# Antibody Fv design against a Planctomycetota RNA-binding protein

The target was an RNA-binding protein from a Planctomycetota bacterium: MAGSNEISRRDGLTLAQAVKAAGLAETGGQGKFIIREGQIRVNGVPETKPGAQLKVGDRIAMDGEPEWIVTE

The starting Fv, with its heavy chain (HC) and light chain (LC) each numbered sequentially, was: VH: QVQLQQSGAELVRPGTSVKVSCKASGYSFTDAVFQWIKQRPGQGLEWIGVIDPSDGTADYNANFKGKATLTADKSSSIVYMQLSSLTSDDSAVYFCARSLPESPLLAAYWGQGTTLTVSS VL: DVVMTQTPLSLPVSLGDQASISCSSSQSLLGVDGNTHLHWYLQKPGQSPKLLIYKVSNRFSGVPDRFSGSGSGTYFTLKISRVEAEDLGVYFCSQTKRFNPTFGGGTKLEIK

Computed backbone of the complex, before any changes:
Amino acid sequence: MAGSNEISRRDGLTLAQAVKAAGLAETGGQGKFIIREGQIRVNGVPETKPGAQLKVGDRIAMDGEPEWIVTE
Amino acid sequence: QVQLQQSGAELVRPGTSVKVSCKASGYSFTDAVFQWIKQRPGQGLEWIGVIDPSDGTADYNANFKGKATLTADKSSSIVYMQLSSLTSDDSAVYFCARSLPESPLLAAYWGQGTTLTVSS
Amino acid sequence: DVVMTQTPLSLPVSLGDQASISCSSSQSLLGVDGNTHLHWYLQKPGQSPKLLIYKVSNRFSGVPDRFSGSGSGTYFTLKISRVEAEDLGVYFCSQTKRFNPTFGGGTKLEIK
């Protein structure tokens, strides 16, 4: 069941990968730095580790952007 | 005490490249993130880009993509900025800066600056 | 890019005066982390910029307590309670909320 704001976890998904896949950052480097600067929430809580592993059902948000959900 | 020592002033011809170095000492290099900032005479500060020496990740102000390339040497605690295809618009003072650990885009410690003059 | 606007461009003072410098941003600098990502630097003549205040109001190491910062959202103020000769130079605000950090155009603090 896919929606317009869903990202598949597949074999594993880091926050940095998800942020780039969602288009919240233009490059992997940009994504890493905006995460570390505290600009991304996971499940309503700021997450500053770009390598954080995401689980199915996790919700990713950035100010001014639609929320994204991690799926299978 | 954090210290950043930049390489000396450069006088170069248009169309060439230059590589500026920034050696870090006095604080742990391993988790530090470094940035480069341009200041033209009589003008403000313009951010160039950022590099994480631990994995070599770098990213740039769009105005400097293709102009600046950031690299790092972990073993010597040196970060580098190469500027290519130099023109007179590249004449400026260039600063390296080290970020606060928890704020990689917040430039906290600055080098002394490297003056670049591009002249025919 | 976030545009940072400083006023005034030049601020003549006598030593011992109170000084106030303003900075505005084209969008809110409040981050999702609850911090507001606005910072202040001083560049003395012939020197590199030095960090004074980070995240609105936190004095960086070694910065005298006569420097204070305040503000929220899009409007910020740096105050110097009693200007000393060592405080003269150009003050810059900057933001790190949005990628591609940007700086204000500077405010020159100089003697009347």

None of these binders was made or assayed, and all structures and binding effects are predictions.

1. The sequence containing LC D33L was predicted to bind the target more loosely than the starting design, which served as the first baseline. In CDR-L1, LC Asp33 had rested against target Gly38 and Pro46, sharing a backbone hydrogen bond with Gly38. Leucine kept only the Pro46 contact. LC Val32 also left target Ile40, and LC Lys97 lost its salt bridge to target Asp63, suggesting that a hydrophobic side chain here unsettled the neighbouring loops.

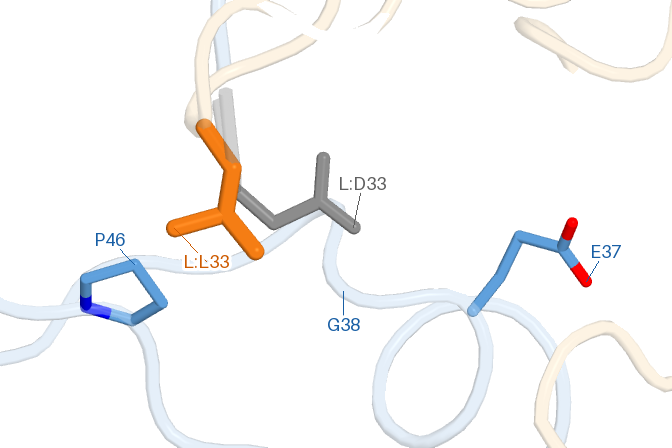
LC D33L is shown with the old side chain in gray, the new one in orange and target Glu37, Gly38 and Pro46 in blue. Each close-up shows one of several predicted models, with close polar atoms joined by dashes; a bond that most other predictions lack is treated as absent in the text.

2. With HC V50M and HC D52E, interaction with the target was expected to be essentially unaffected, and the baseline was kept. Both CDR-H2 replacements preserved the original chemistry. Methionine lay against target Phe33 as valine had, while glutamate retained the Phe33 contact and the salt bridges to target Lys32 and Arg36, though it no longer packed against Lys32.

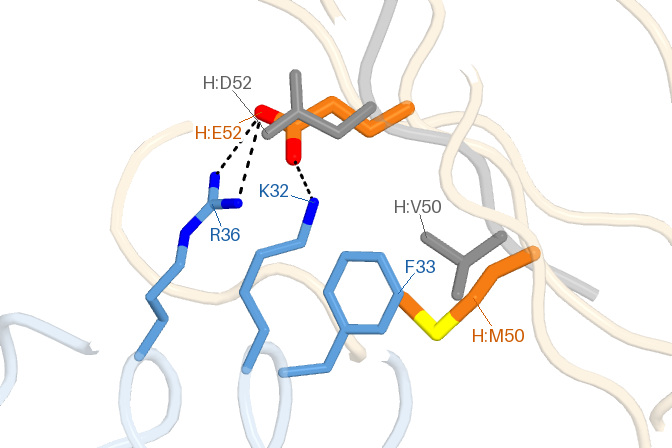
HC V50M and HC D52E are shown with target Lys32, Phe33 and Arg36.

3. Computationally, the binder carrying HC D59E bound favorably compared with the baseline and took its place. In CDR-H2, HC Asp59 had touched target Gln30 and hydrogen-bonded to its backbone and to target Thr27. Glutamate, longer by one methylene, kept these contacts and also reached target Gly29 and Phe33, which may explain the gain. Elsewhere, LC Arg98 formed a hydrogen bond to the backbone of target Asp63.

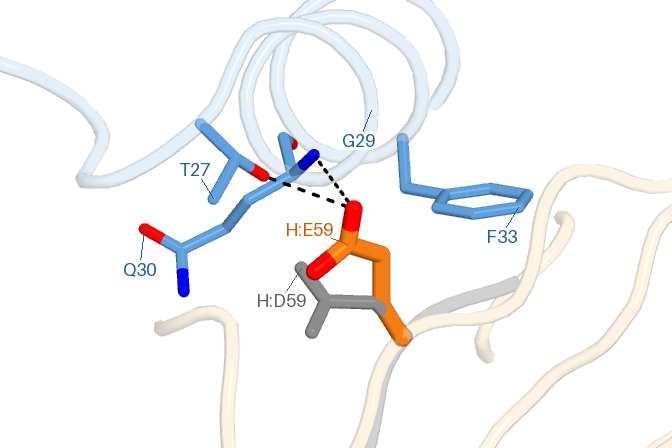
HC D59E is shown with target Thr27, Gly29, Gln30 and Phe33.

4. The mutant containing LC F99L was predicted to bind more loosely than the baseline and was dropped. The ring of LC Phe99, in CDR-L3, had spanned Gln30, Phe33 and Ile34 on the target helix. Leucine reached only Gln30. Although still hydrophobic, it apparently lacked the size and flat face needed to cover this patch.

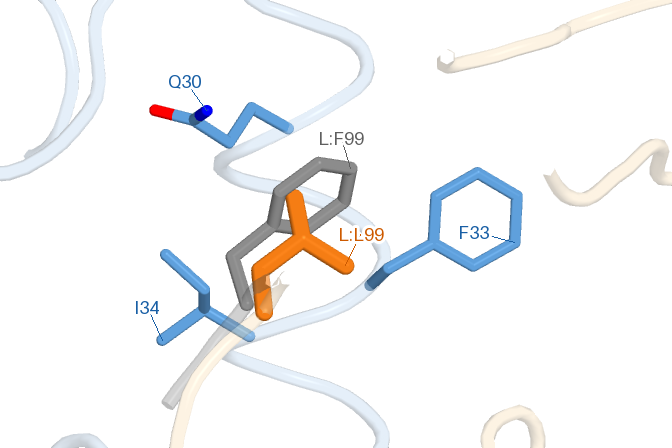
LC F99L is shown beside target Gln30, Phe33 and Ile34.

5. With HC D55F and HC P104S, interaction was expected to be strongly disfavored, and the baseline stood. HC Asp55 in CDR-H2 had formed a salt bridge with target Lys32, and HC Pro104 in CDR-H3 had sat against target Phe33, Arg36 and Glu37. The mutant could not be placed reliably on the target, so its contacts were unknown. Losing the charge, the rigid proline ring or both could have been responsible.

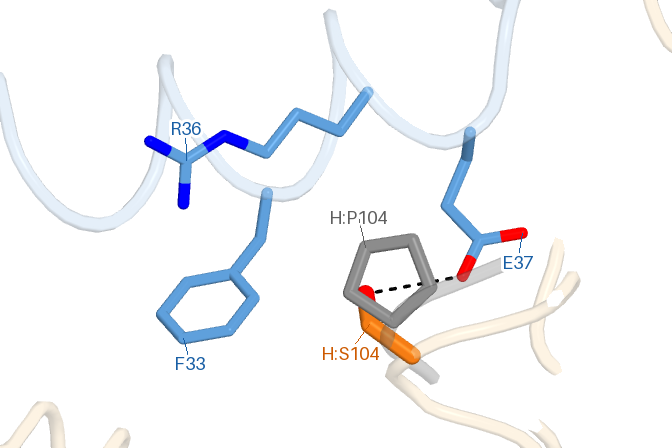
HC P104S is shown with target Phe33, Arg36 and Glu37.

6. In the models, the binder carrying HC D55E and HC L106R compared unfavorably with the baseline and was set aside. Glutamate kept the salt bridge to target Lys32, and the CDR-H3 arginine only grazed target Glu37, as leucine had. Target Phe33 lost its contact with HC Thr57 and gained one with HC Leu105. These shifts did not clearly explain the decline or implicate either replacement alone.

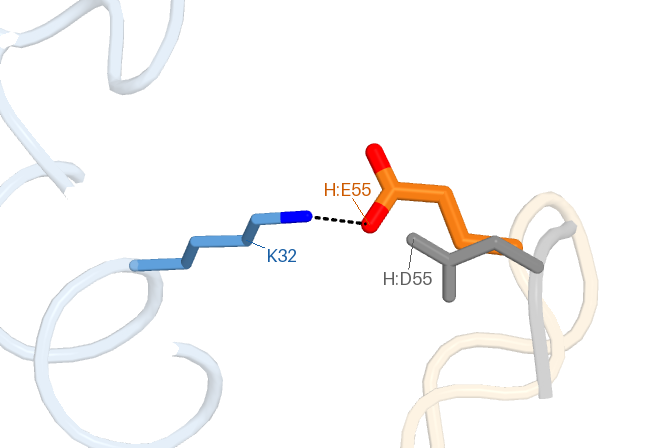
HC D55E is shown beside target Lys32.

7. The sequence containing HC S103N and LC F99Q was predicted to bind far more loosely and was not kept. Glutamine touched and hydrogen-bonded to target Gln30 but gave up the ring's contacts with target Phe33 and Ile34. In CDR-H3, asparagine remained as marginal to target Glu37 as serine had been, while HC Leu105 stopped packing against that residue. The lost aromatic contacts echoed mutant 4, although either replacement may have contributed.

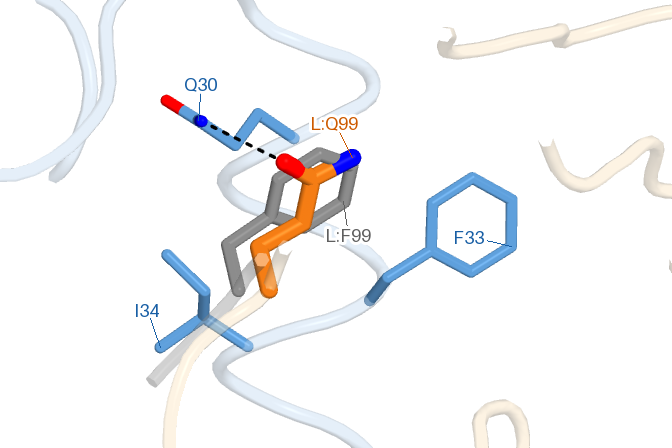
LC F99Q is shown with target Gln30, Phe33 and Ile34.

8. With HC P104L and LC L30T, modelled interaction was heavily disfavored, leaving the baseline unchanged. Leucine still met target Arg36 and made a backbone hydrogen bond to target Glu37, but lost proline's packing against target Phe33 and Glu37. Glu37 also lost its packing with HC Leu105 and its hydrogen bond from LC Thr96. LC position 30, in CDR-L1, only brushed target Asp63 before and after. Removing the proline therefore seemed the likelier cause, though it was never tried alone.

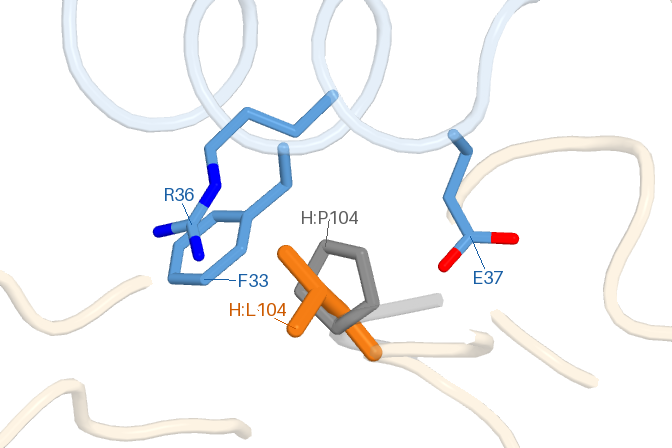
HC P104L is shown beside target Phe33, Arg36 and Glu37.

9. Computationally, the binder carrying HC L105D bound much less favorably than the baseline and was discarded. HC Leu105, in CDR-H3, had leaned on target Glu37 and hydrogen-bonded to it through the backbone. No dependable bound structure emerged for the mutant. Plausibly, an aspartate so near that glutamate introduced charge repulsion while also removing nonpolar surface.

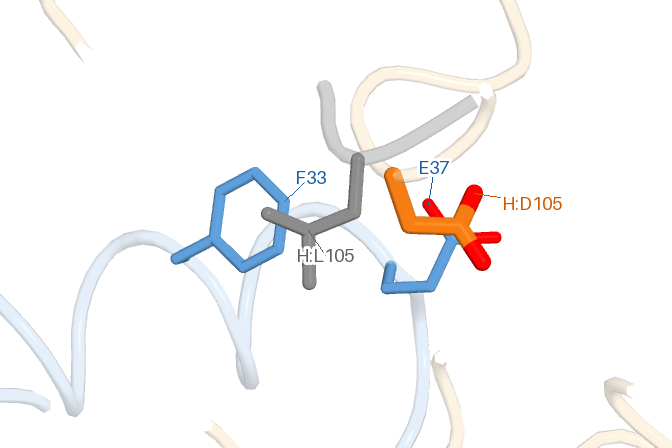
HC L105D is shown with target Phe33 and Glu37.

10. The sequence containing HC E59S was predicted to bind about as tightly as the baseline, so glutamate stayed. Serine touched target Gln30 and Phe33 but lost the Gly29 contact and the hydrogen bonds to Thr27 and Gln30. Target Gln39 exchanged a hydrogen bond with LC His37 for bonds to the backbones of LC Thr96 and LC Lys97, and LC Asp33 lost its bond to target Gly38. The glutamate's hydrogen bonds thus looked replaceable. Contact with Phe33, which glutamate and serine made but aspartate did not, may have mattered more.

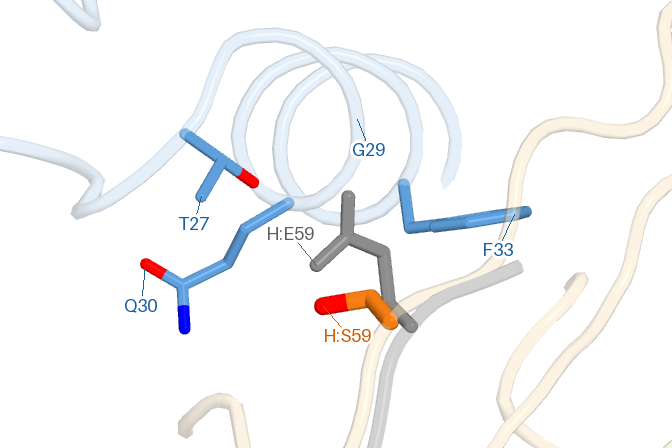
HC E59S is shown with target Thr27, Gly29, Gln30 and Phe33.

11. With HC P101T, interaction was expected to be largely unaffected, and the baseline was retained. This CDR-H3 proline had only skimmed target Arg36, and threonine made no consistent contact with the target. The hydrogen bond from LC Arg98 to target Asp63 disappeared at no evident cost. The position probably tolerated the replacement because it lay at the edge of the interface.

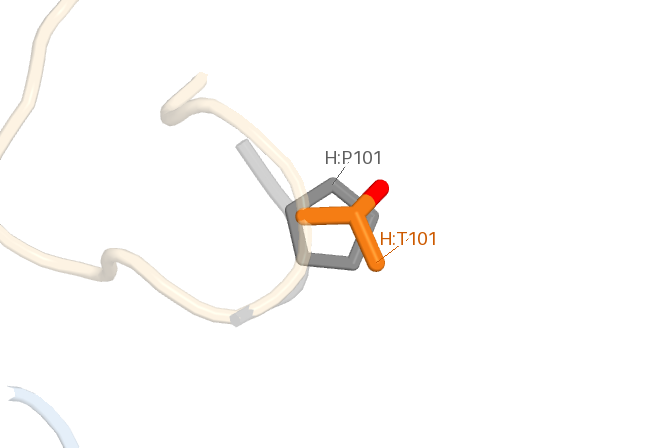
HC P101T is shown with no target residue near enough to draw.

12. In the models, the binder carrying HC S103Y bound less favorably than the baseline and was dropped. Tyrosine, like serine, made only glancing contact with target Glu37, while HC Leu105 gained contact with target Phe33. The contacts did not account for the decline, though a bulky ring may have been hard to accommodate in this part of CDR-H3.

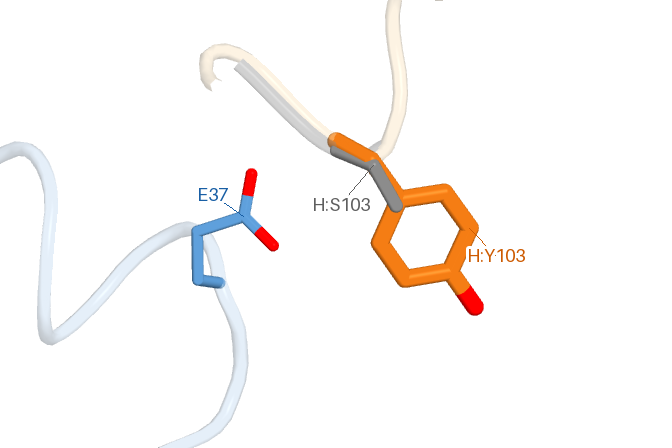
HC S103Y is shown beside target Glu37.

13. The mutant containing LC D33E and LC T96N was predicted to bind more tightly and became the baseline. Glutamate kept the contact with target Pro46, left Gly38 and hydrogen-bonded to Gln39, as did the backbone of LC Val32. In CDR-L3, asparagine preserved threonine's hydrogen bond to target Glu37. HC Ser103 now bonded to Glu37 too, and HC Leu105 shifted its packing from Glu37 to target Phe33. This reorganized polar network may have produced the gain, which could not be assigned to either replacement alone.

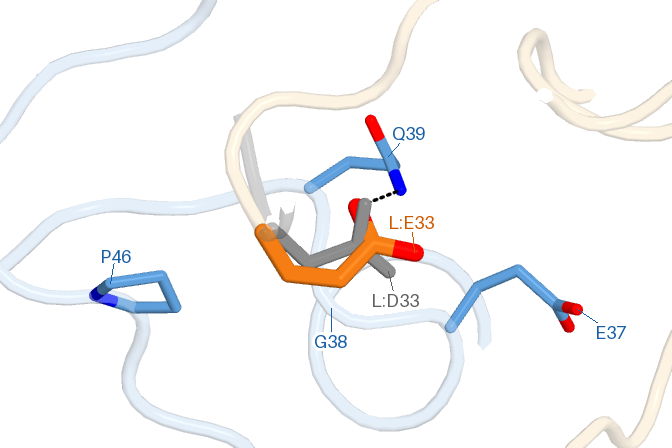
LC D33E is shown with target Glu37, Gly38, Gln39 and Pro46.

14. With HC S103R, interaction was expected to be strongly disfavored, and serine was kept. Arginine turned the hydrogen bond to target Glu37 into a salt bridge. However, LC Val32 and LC Glu33 lost their hydrogen bonds to target Gln39, and LC Val32 traded contact with target Asp63 for Pro46. A new backbone bond from LC Lys97 to Gln39 evidently did not compensate. The long side chain probably disturbed the light chain's fit despite its complementary charge.

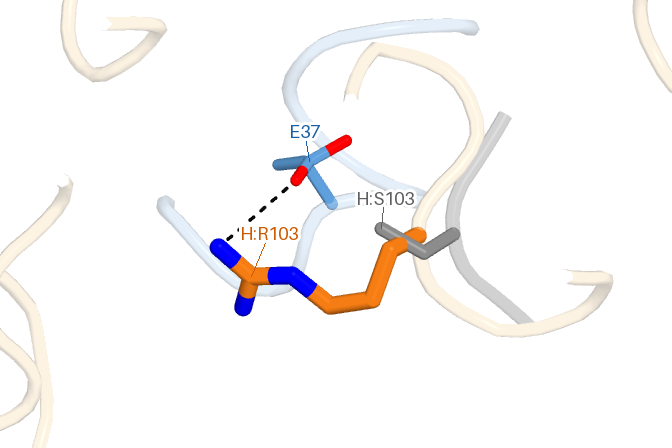
HC S103R is shown beside target Glu37.

15. Computationally, the binder carrying HC D55E and HC S103N compared unfavorably with the baseline and was not adopted. Glutamate kept the salt bridge to target Lys32, asparagine kept the hydrogen bond to target Glu37, and HC Leu105 regained its packing on Glu37. Yet HC Asp52 lost both its packing and its salt bridge with Lys32, and LC Lys97 parted from target Asp63. These slightly larger side chains may have held their own partners at the expense of other pairs, but their effects were not separated.

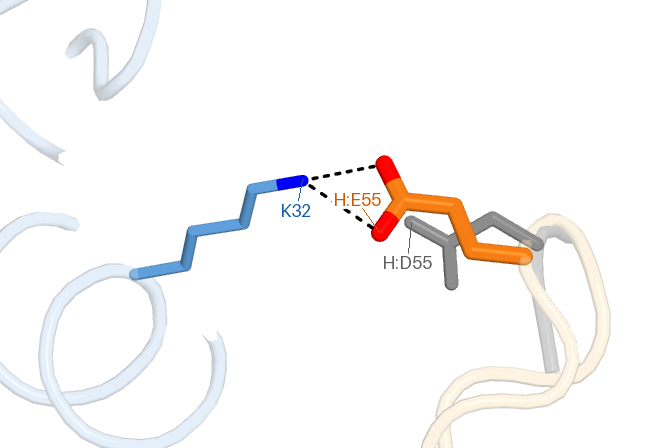
HC D55E is shown with target Lys32.

The best design overall was mutant 13, which carried HC D59E, LC D33E and LC T96N. It was predicted to bind far better than the starting Fv, with moderate confidence in the modelled interface.

Its sequence was: VH: QVQLQQSGAELVRPGTSVKVSCKASGYSFTDAVFQWIKQRPGQGLEWIGVIDPSDGTAEYNANFKGKATLTADKSSSIVYMQLSSLTSDDSAVYFCARSLPESPLLAAYWGQGTTLTVSS VL: DVVMTQTPLSLPVSLGDQASISCSSSQSLLGVEGNTHLHWYLQKPGQSPKLLIYKVSNRFSGVPDRFSGSGSGTYFTLKISRVEAEDLGVYFCSQNKRFNPTFGGGTKLEIK

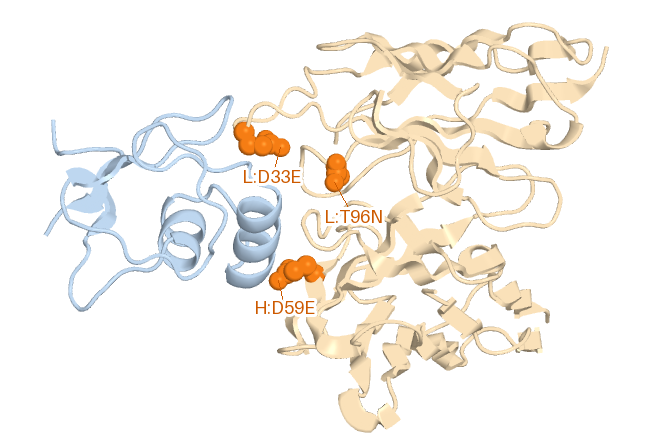
The final complex is shown with the target in pale blue, the binder in pale orange and the side chains that differ from the start as orange spheres.

Overall, the predictions favored nonpolar cover over the target helix around Phe33, notably from an aromatic ring at LC 99, proline at HC 104 and leucine at HC 105, with valine or methionine at HC 50. Acidic residues at HC 52 and HC 55 paired with target Lys32, and the former also with Arg36. At HC 59, glutamate did better than aspartate, and serine did about as well as glutamate. Target Glu37 and Gln39 were best served by hydrogen-bonding partners: a small serine at HC 103, and the combination of LC Glu33 and LC Asn96. LC Lys97 supplied a positive charge opposite target Asp63.

The predictions disfavored leucine at LC 33, loss of the ring at LC 99, aspartate at HC 105 and bulky residues at HC 103, even one that added a salt bridge. Replacements of HC Asp55 and HC Pro104 also fared poorly, although they were only tried alongside other changes.